Target, a thioesterase superfamily protein from Parvarchaeum acidophilus: MENMYSFAEDVKIYDTDAQGIVHYAGYYRFFTDAMQEFIRSKGYKFPIIDDKHWFVVIESNAKYIKSARLGETLTTYLTISKVSNKIIRFDFDIKRDDDIICQGYLLHICIDKNSWKSTEIPQELLDLLNK

Starting antibody Fv: VH: DVQLQESGPSLVKPSQTLSLTCSVTGDSITNDYWSWIRKFPGNRLEYMGYVNDEGKTAYNPSLKSRISITRDTSKNQYYLDLNSVTTEDTATYYCANDDGDYWGQGTLVTVSA VL: DIVLTQSPATLSVTPGNSVSLSCRASQSIYVVLHWYQQKSHESPRLLIKYAKIRESGIPSRFSGSGSGTDFTLSINSVETEDFGMYFCQQSDNDLLTFGGGTKLEIK

This is the structural model for those sequences.
């Protein structure tokens, strides 16, 4: 029943330009909020997963399909399209009702926060991600 | 700074075990992932595997039945054992951290009767 | 296995000219591709990680680009110290693989 995570939130004034239209950069907040809440739902903090591990973005992408306005509620759907020992990619669809507003992804590598070297994603988290 | 040096025999007979040591100075081997890479005649590079900061290993599947990577944190060394070698294992063997920032100088190992 | 195909196998250039080296992956590796230089009698040296991030101490004449399956290492105004072998390497999955290399030589 939980094959896809979703997170709904309102467009805020800080997401928009002077006409109340969401900035291209504002959609990354929706991606990040959905991802943060997903990871927190698994018992971890984001981007610091625990005392040792961070997820660091190494590539991001967004496609802007339709505009969204101040006060609208957008639902961000999150899926995981790539998991390896050290790499995780989150894909996002932002929708207003049935309309696709924005699509994108965030590609991460797991880093040891003290040494700043790549490190394996904690096995407990990998197990919770259905792999 | 961080330095790696390979040591071990330059000649190994077929069917024997190739054993190499990587000595690490300038950092503790508990602070990084440490790997072995080899370069065949003809300039082909092959990743062999690593031992991580907690002592866990991951190996190239093509070598999985023959390879062992171990470490000794008290000596700050990690090791390669490759069993049942053939002449096709003749290569220059490098130790390196897995992110590729630090490499040893490499050691040529010839497998021949 | 993810196969990385580098082309050309050999590239002859007069110092001062610019060159581009190609690396093609057999499947998408996103940006999880790294470039190494290996000069004669030396160990490999990491130049570029994650397709486009230059390592500390690497001259700005080196740059990387690409994502997915097609990647390029560019060298603006080649210097005599740049001649040698160049390898791409992916770490997108747990089996790291290298390309076959491009030899950069003086024309």
């Amino acid at each position: 029943m939980e094959n896809m995570y979703s997170f709904a939130e309102d467009v805020k004034i800080y997401d928009t330009d002077a006409q109340g239209i969401v900035h291209y950069a504002g959609y990354y907040r929706f991606f990040t909020d959905a991802m943060q809440e997903f990871i927190r739902s698994k018992g971890y903090k984001f981007p610091i997963i625990d005392d040792k591990h961070w997820f660091v973005v190494i590539e991001s992408n967004a496609k802007y399909i339709k505009s969204a306005r101040l006060g609208e509620t957008l639902t961000t759907y999150l899926t995981i399209s790539k998991v390896s020992n050290k790499i995780i990619r989150f894909d996002f669809d932002i929708k207003r009702d049935d309309d696709i507003i924005c699509q994108g992804y965030l590609l991460h590598i797991c880093i040891d926060k003290n040494s700043w070297k790549s490190t394996e994603i904690p096995q407990e988290l990998l197990d919770l991600l259905n792999k | 700074d961080v330095q790696l040096q390979e040591s071990g025999p330059s000649l190994v007979k077929p069917s024997q075990t190739l054993s190499l040591t990587c000595s690490v100075t300038g950092d503790s081997i508990t602070n990084d992932y440490w790997s072995w890479i080899r370069k065949f005649p003809g300039n082909r590079l092959e990743y062999m595997g690593y031992v991580n900061d907690e002592g866990k290993t991951a190996y190239n599947p093509s070598l999985k039945s023959r390879i062992s990577i171990t470490r000794d944190t008290s000596k700050n060394q990690y090791y390669l054992d490759l069993n049942s070698v053939t002449t096709e294992d003749t290569a220059t063997y490098y130790c390196a951290n897995d992110d590729g920032d630090y490499w040893g100088q490499g050691t040529l190992v010839t497998v021949s009767a | 296995d993810i196969v990385l195909t580098q082309s050309p196998a050999t590239l002859s250039v007069t110092p001062g000219n610019s060159v581009s080296l190609s690396c093609r992956a057999s499947q998408s590796i996103y940006v999880v591709l790294h470039w190494y230089q290996q000069k004669s009698h030396e160990s490999p040296r990491l130049l570029i990680k994650y397709a486009k991030i230059r390592e500390s101490g690497i001259p700005s004449r080196f740059s990387g680009s690409g994502s997915g399956t097609d990647f390029t290492l560019s060298i603006n105004s080649v210097e005599t110290e740049d001649f040698g072998m160049y390898f791409c390497q992916q770490s997108d999955n747990d089996l790291l693989t290298f390309g076959g290399g491009t030899k950069l030589e003086i024309k």

The site combines strand residues, including hydrophobic Ile58, Ile87, Leu107 and Ile109, with polar loops around Asn85, Lys86 and Lys117 to Glu120. Binder residues are marked HC (heavy chain) or LC (light chain) and numbered sequentially along each; unmarked residues are the target's. Initially the HC faces the loops, while LC CDR1 and CDR2 cover the strands and LC CDR3 reaches Asn85. All structures and binding effects here are computed, not measured. Each mutant is built on and compared with the template, the best design so far.

HC Y50P+D99N is predicted to make the binder stick less tightly. In the template, HC Tyr50 hydrogen-bonds to Glu120 and HC Asp99 to Ser118. The mutant cannot be placed reliably; proline's lack of a hydroxyl may contribute, but the two mutations are not separated.

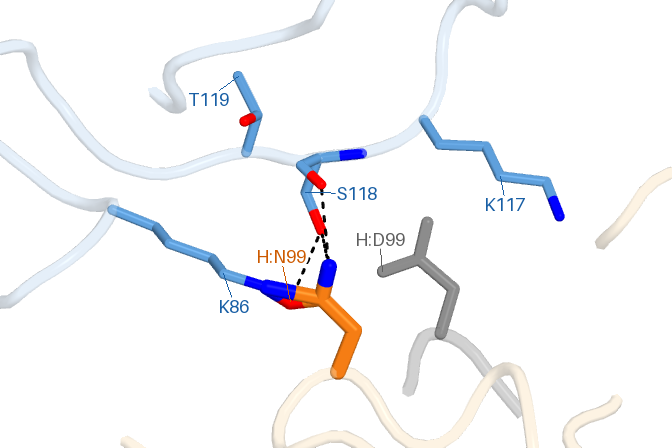
HC D99N near Lys86, Lys117, Ser118 and Thr119, with the old side chain gray, the new one orange and target residues blue. Dashes in these pictures mark polar contacts in a single prediction; some don't hold up in repeat predictions, and the text doesn't count them.

Under HC N52S+A58T, predicted affinity goes up. HC Ser52 gives up the asparagine's hydrogen bond to Glu120, but HC Thr58 forms one to Asn85, which alanine's side chain cannot do. HC Tyr50 also settles against Glu120. The added contacts plausibly outweigh the loss, and this mutant becomes the template.

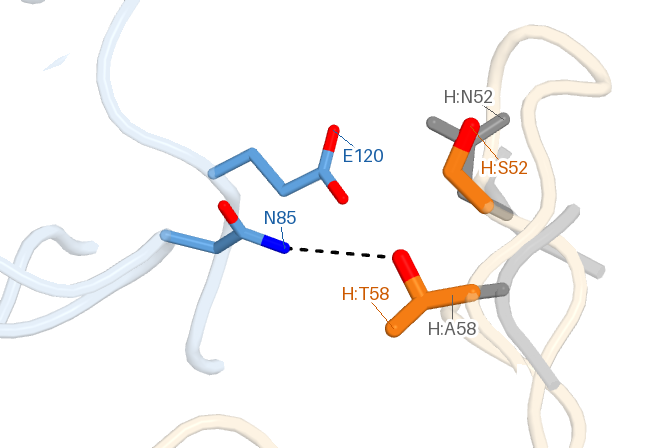
HC A58T and N52S with Asn85 and Glu120.

The modelled interface for HC D101R + LC Y30F is far worse than the template's, with no dependable pose. HC Asp101 pairs with Lys117, which arginine would be expected to repel. LC Tyr30 lies against Arg89 and Leu107 and hydrogen-bonds to the former, a role phenylalanine can only partly fill.

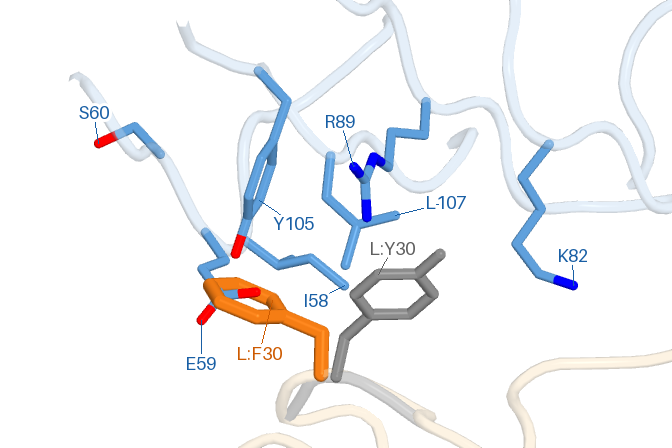
LC Y30F, overlaid on the template's pose, near Glu59, Arg89 and Leu107.

HC Y33R + LC Y30V leaves predicted binding about as before, though in a different pose. HC Tyr33 engages Lys86, Thr119 and Glu120, whereas the arginine only grazes Ser118. LC Val30 trades Arg89 and Leu107 for Val83 and Ile87. The new hydrophobic contacts may offset the losses, but the template stays.

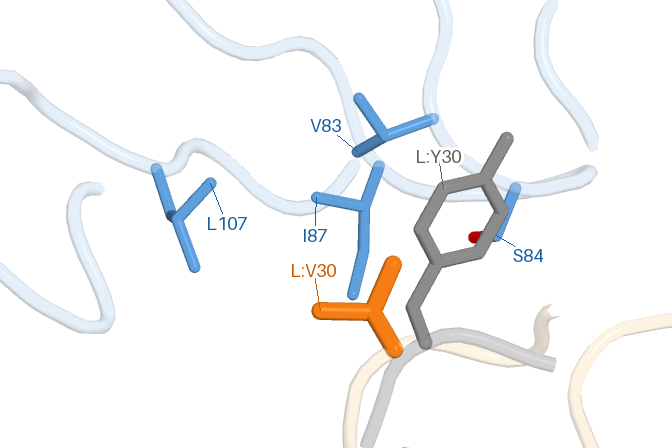
LC Y30V near Val83, Ile87 and Leu107, with the template overlaid on the new pose.

Under HC D53N+D98L, expected affinity drops sharply and the binder's placement becomes uncertain. Neutralizing HC Asp53 should relieve repulsion from nearby Asp112. Leucine, however, cannot keep the salt bridge from HC Asp98 to Lys86 or offer any polar substitute, which may be the greater cost.

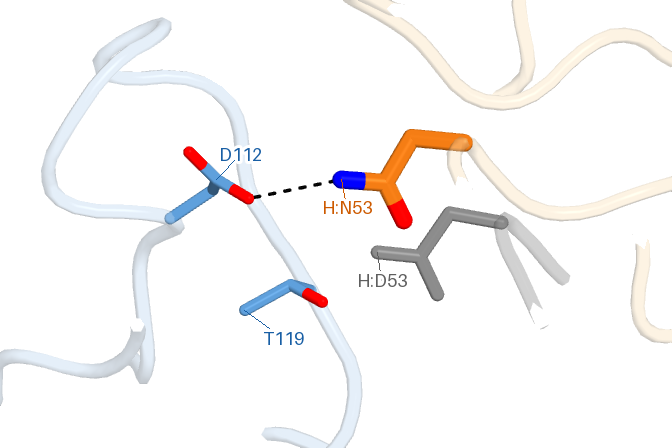
HC D53N beside Asp112 and Thr119.

For LC D92V+D94N, the computed interface is better than the template's. LC Val92 loses the aspartate's salt bridge and backbone hydrogen bond to Lys82, and lightly contacts Val83, Ser84 and Ile87. LC Asn94 keeps both hydrogen bonds to Asn85 and adds contact with Ser84. Shedding two charges beside a partly hydrophobic surface may help. Both mutations carry forward.

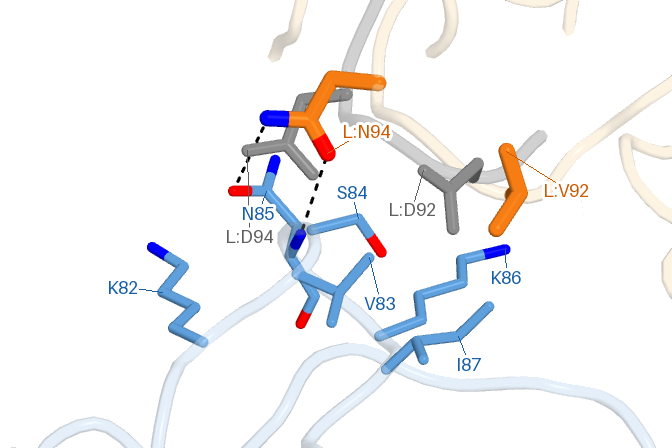
LC D94N and D92V along Lys82 to Ile87.

HC D101A + LC V32L is predicted to loosen binding. LC Leu32 keeps valine's contact with Ile87 and also reaches Leu107. HC Ala101 loses the salt bridge to Lys117, however, and HC Asp99 loses its hydrogen bond to the Ser118 backbone. The extra hydrophobic contact apparently fails to compensate.

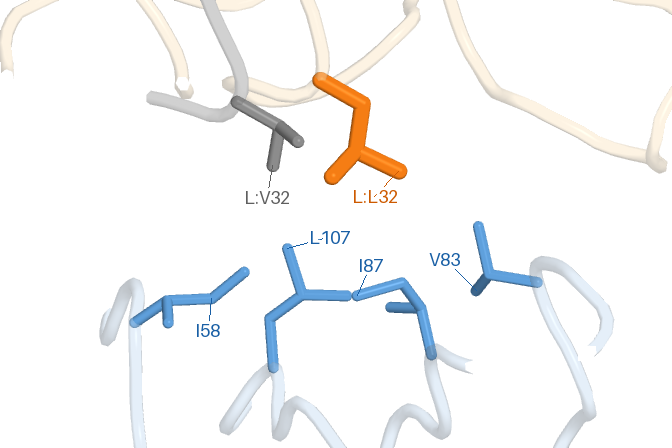
LC V32L among Ile58, Val83, Ile87 and Leu107.

With LC S91N+V92Y, predicted affinity falls steeply, and no clear binding mode emerges. LC Ser91 and LC Val92 both sit at the edge of contact with Ile87. Both replacements are larger, so crowding is a possible cause.

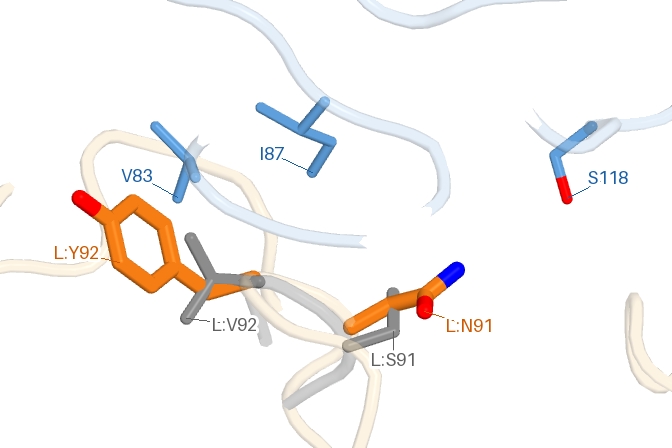
LC V92Y and S91N, overlaid on the template's pose, near Val83, Ile87 and Ser118.

The modelled interface for HC D32E + LC V31M is much poorer than the template's, and the pose is unresolved. HC Asp32 forms a salt bridge with Lys117, while LC Val31 rests against Glu59 and binds it through the backbone. Charge and hydrophobicity are conserved, which suggests that added length is the problem at one or both positions.

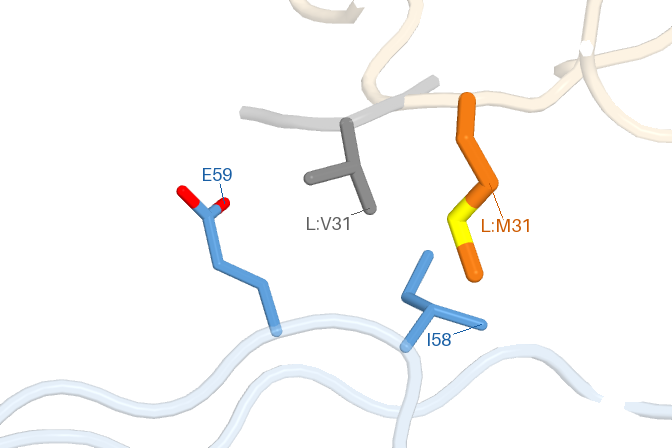
LC V31M beside Ile58 and Glu59.

LC N94Y alone is expected to make the binder stick far less tightly, leaving no trustworthy pose. LC Asn94 fits against Ser84 and Asn85, hydrogen-bonding to the latter's side chain and backbone. A bulky ring probably cannot reproduce this short-range polar fit.

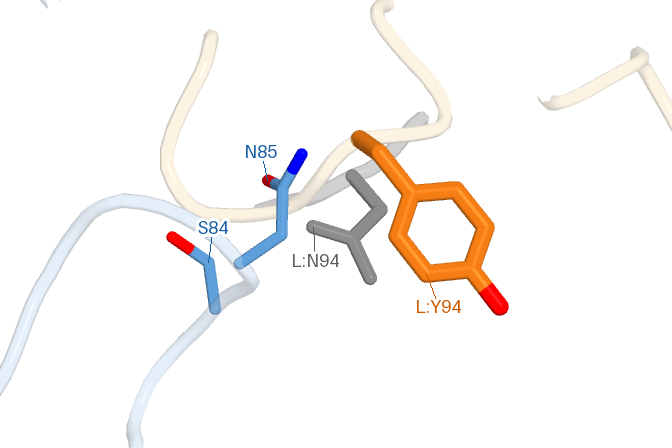
LC N94Y at Ser84 and Asn85.

Under HC Y50R, computed affinity goes down markedly, and the complex is poorly defined. HC Tyr50 hydrogen-bonds to both Asn85 and Glu120 and leans against the latter. Arginine could in principle pair with Glu120, but it lacks the rigid ring and would bring positive charge near Lys86.

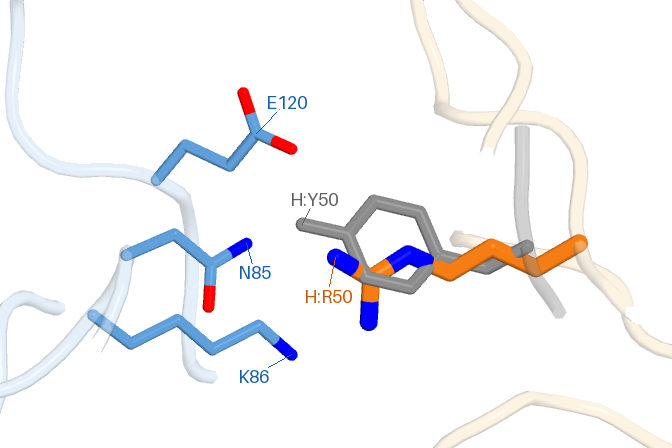
HC Y50R near Asn85, Lys86 and Glu120.

LC V92A+N94F gives a predicted interface worse than the template's. LC Ala92 keeps valine's light contacts, but LC Phe94 only brushes Ser84 and Asn85, without asparagine's hydrogen bonds. HC Thr58 also loses its bond to Asn85. As with tyrosine, a ring at LC position 94 seems unsuited to this loop.

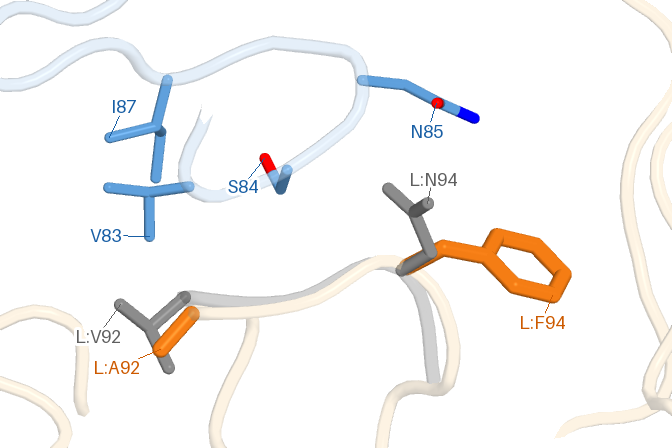
LC N94F and V92A near Val83, Ser84, Asn85 and Ile87.

HC N97Q + LC V31Y is predicted to weaken binding greatly, and no convincing pose is found. HC Asn97 has only marginal contact with Lys117, whereas LC Val31 holds its backbone against Glu59. A second large replacement at LC position 31 suggests limited room, although neither is tested alone.

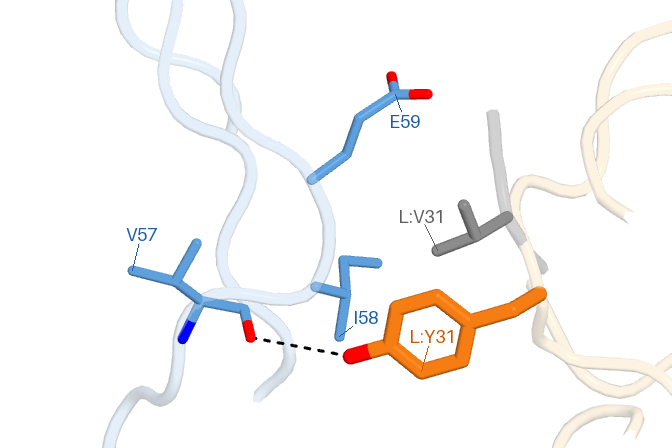
LC V31Y next to Val57, Ile58 and Glu59.

Under HC Y33L, predicted affinity rises. HC Tyr33 contacts Lys86, Thr119 and Glu120 and hydrogen-bonds to the Glu120 backbone; leucine retains only Thr119. Its neighbors gain, however: HC Ser52 meets Glu120, HC Asp53 hydrogen-bonds to Thr119, and HC Asp99 pairs with Lys86. The smaller side chain appears to let them approach, and the template takes this mutation.

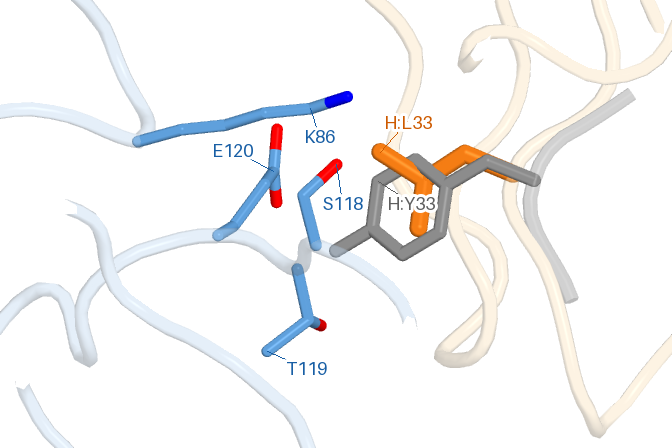
HC Y33L among Lys86, Ser118, Thr119 and Glu120.

The computed interface for LC L95V improves on the template's. Neither side chain makes lasting contact with the target, so the effect is presumably indirect. LC Tyr30 gains contacts with Glu59 and Tyr105 and a hydrogen bond to Arg89. It and LC Val92 leave Val83, and HC Glu54 loses a salt bridge to Lys52. These shifts do not clearly explain the gain, but the mutation is kept.

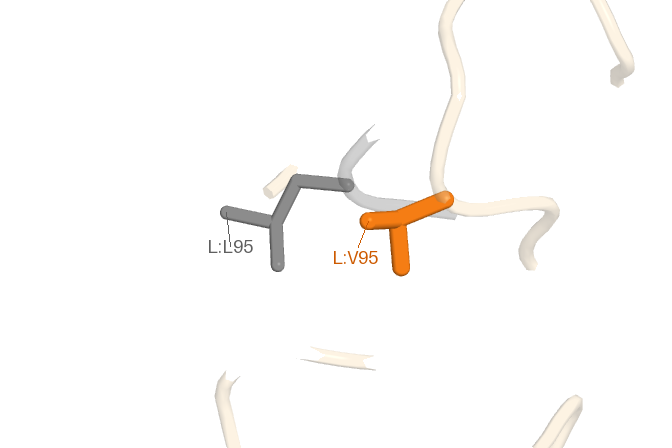
LC L95V, with no target residue close enough to draw.

HC L33Y + LC N94D, a double reversion, makes the binder stick less tightly in the model. LC Asp94 makes the same contacts as asparagine. HC Tyr33 recovers its own, but HC Ser52 loses Glu120 and HC Asp99 loses Lys86, consistent with the ring obstructing its neighbors.

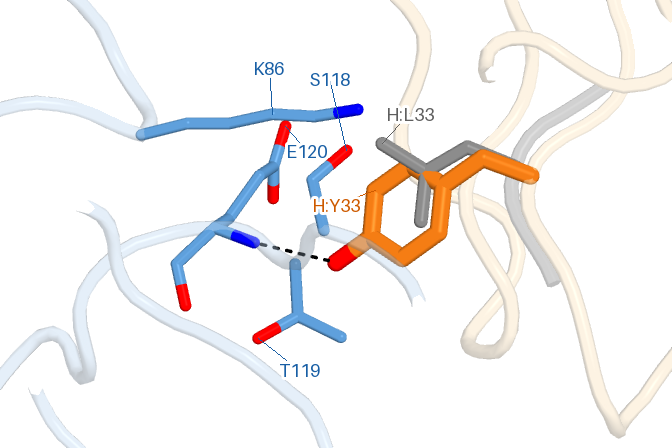
HC L33Y with Lys86, Ser118, Thr119 and Glu120.

Under HC D98N + LC N93I, expected affinity holds roughly steady, and the template is retained. HC Asn98 replaces the salt bridge to Lys86 with a hydrogen bond. LC Ile93 stays peripheral, adding a faint contact with Val83 to one with Ser84. A neutral polar partner for Lys86 thus seems sufficient here.

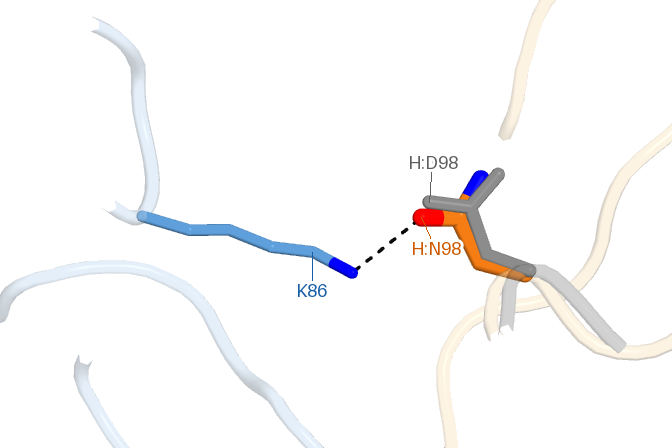
HC D98N facing Lys86.

The best design carries HC Y33L+N52S+A58T and LC D92V+D94N+L95V. Its interface is confidently modelled, and its predicted binding is far better than that of the starting Fv.

Final sequence: VH: DVQLQESGPSLVKPSQTLSLTCSVTGDSITNDLWSWIRKFPGNRLEYMGYVSDEGKTTYNPSLKSRISITRDTSKNQYYLDLNSVTTEDTATYYCANDDGDYWGQGTLVTVSA VL: DIVLTQSPATLSVTPGNSVSLSCRASQSIYVVLHWYQQKSHESPRLLIKYAKIRESGIPSRFSGSGSGTDFTLSINSVETEDFGMYFCQQSVNNVLTFGGGTKLEIK

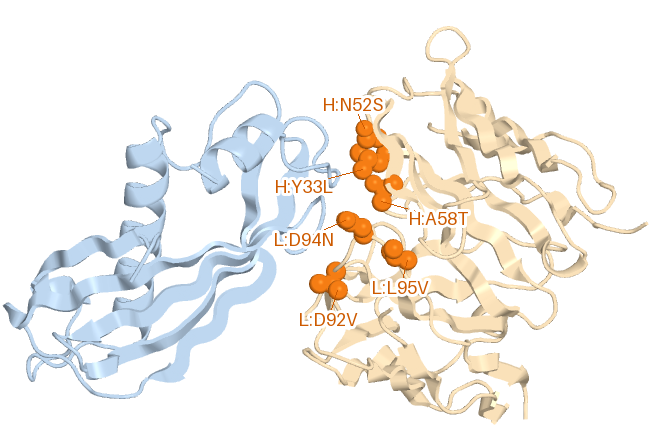
The final complex, with the target pale blue, the binder pale orange and side chains that differ from the start as orange spheres.

On the loops, the predictions favor a network of mostly short polar side chains. Asn85 takes hydrogen bonds from LC Asn94, HC Thr58 and HC Tyr50, whose ring also meets Glu120 alongside HC Ser52 and HC Lys56. HC Asp27 and HC Asp32 pair with Lys117, and HC Asp53 with Lys52. HC Asp98 and HC Asp99 engage Lys86, with asparagine apparently tolerated at HC position 98. At HC position 33, leucine against Thr119 is preferred to tyrosine, despite making fewer contacts.

On the strands, the favored side chains are aromatic or compact and hydrophobic: LC Tyr30 at Arg89, Tyr105 and Leu107, LC Tyr50 over Ile58 and Ile109, LC Val31 beside Glu59, and LC Val32 on Ile87. Valine is also preferred to leucine at LC position 95, away from the interface.

The predictions argue most directly against tyrosine at LC position 94 and arginine at HC position 50. Paired mutations also caution against enlarging LC positions 31, 91 and 92, removing the acid at HC position 101, or placing a nonpolar residue at HC position 98.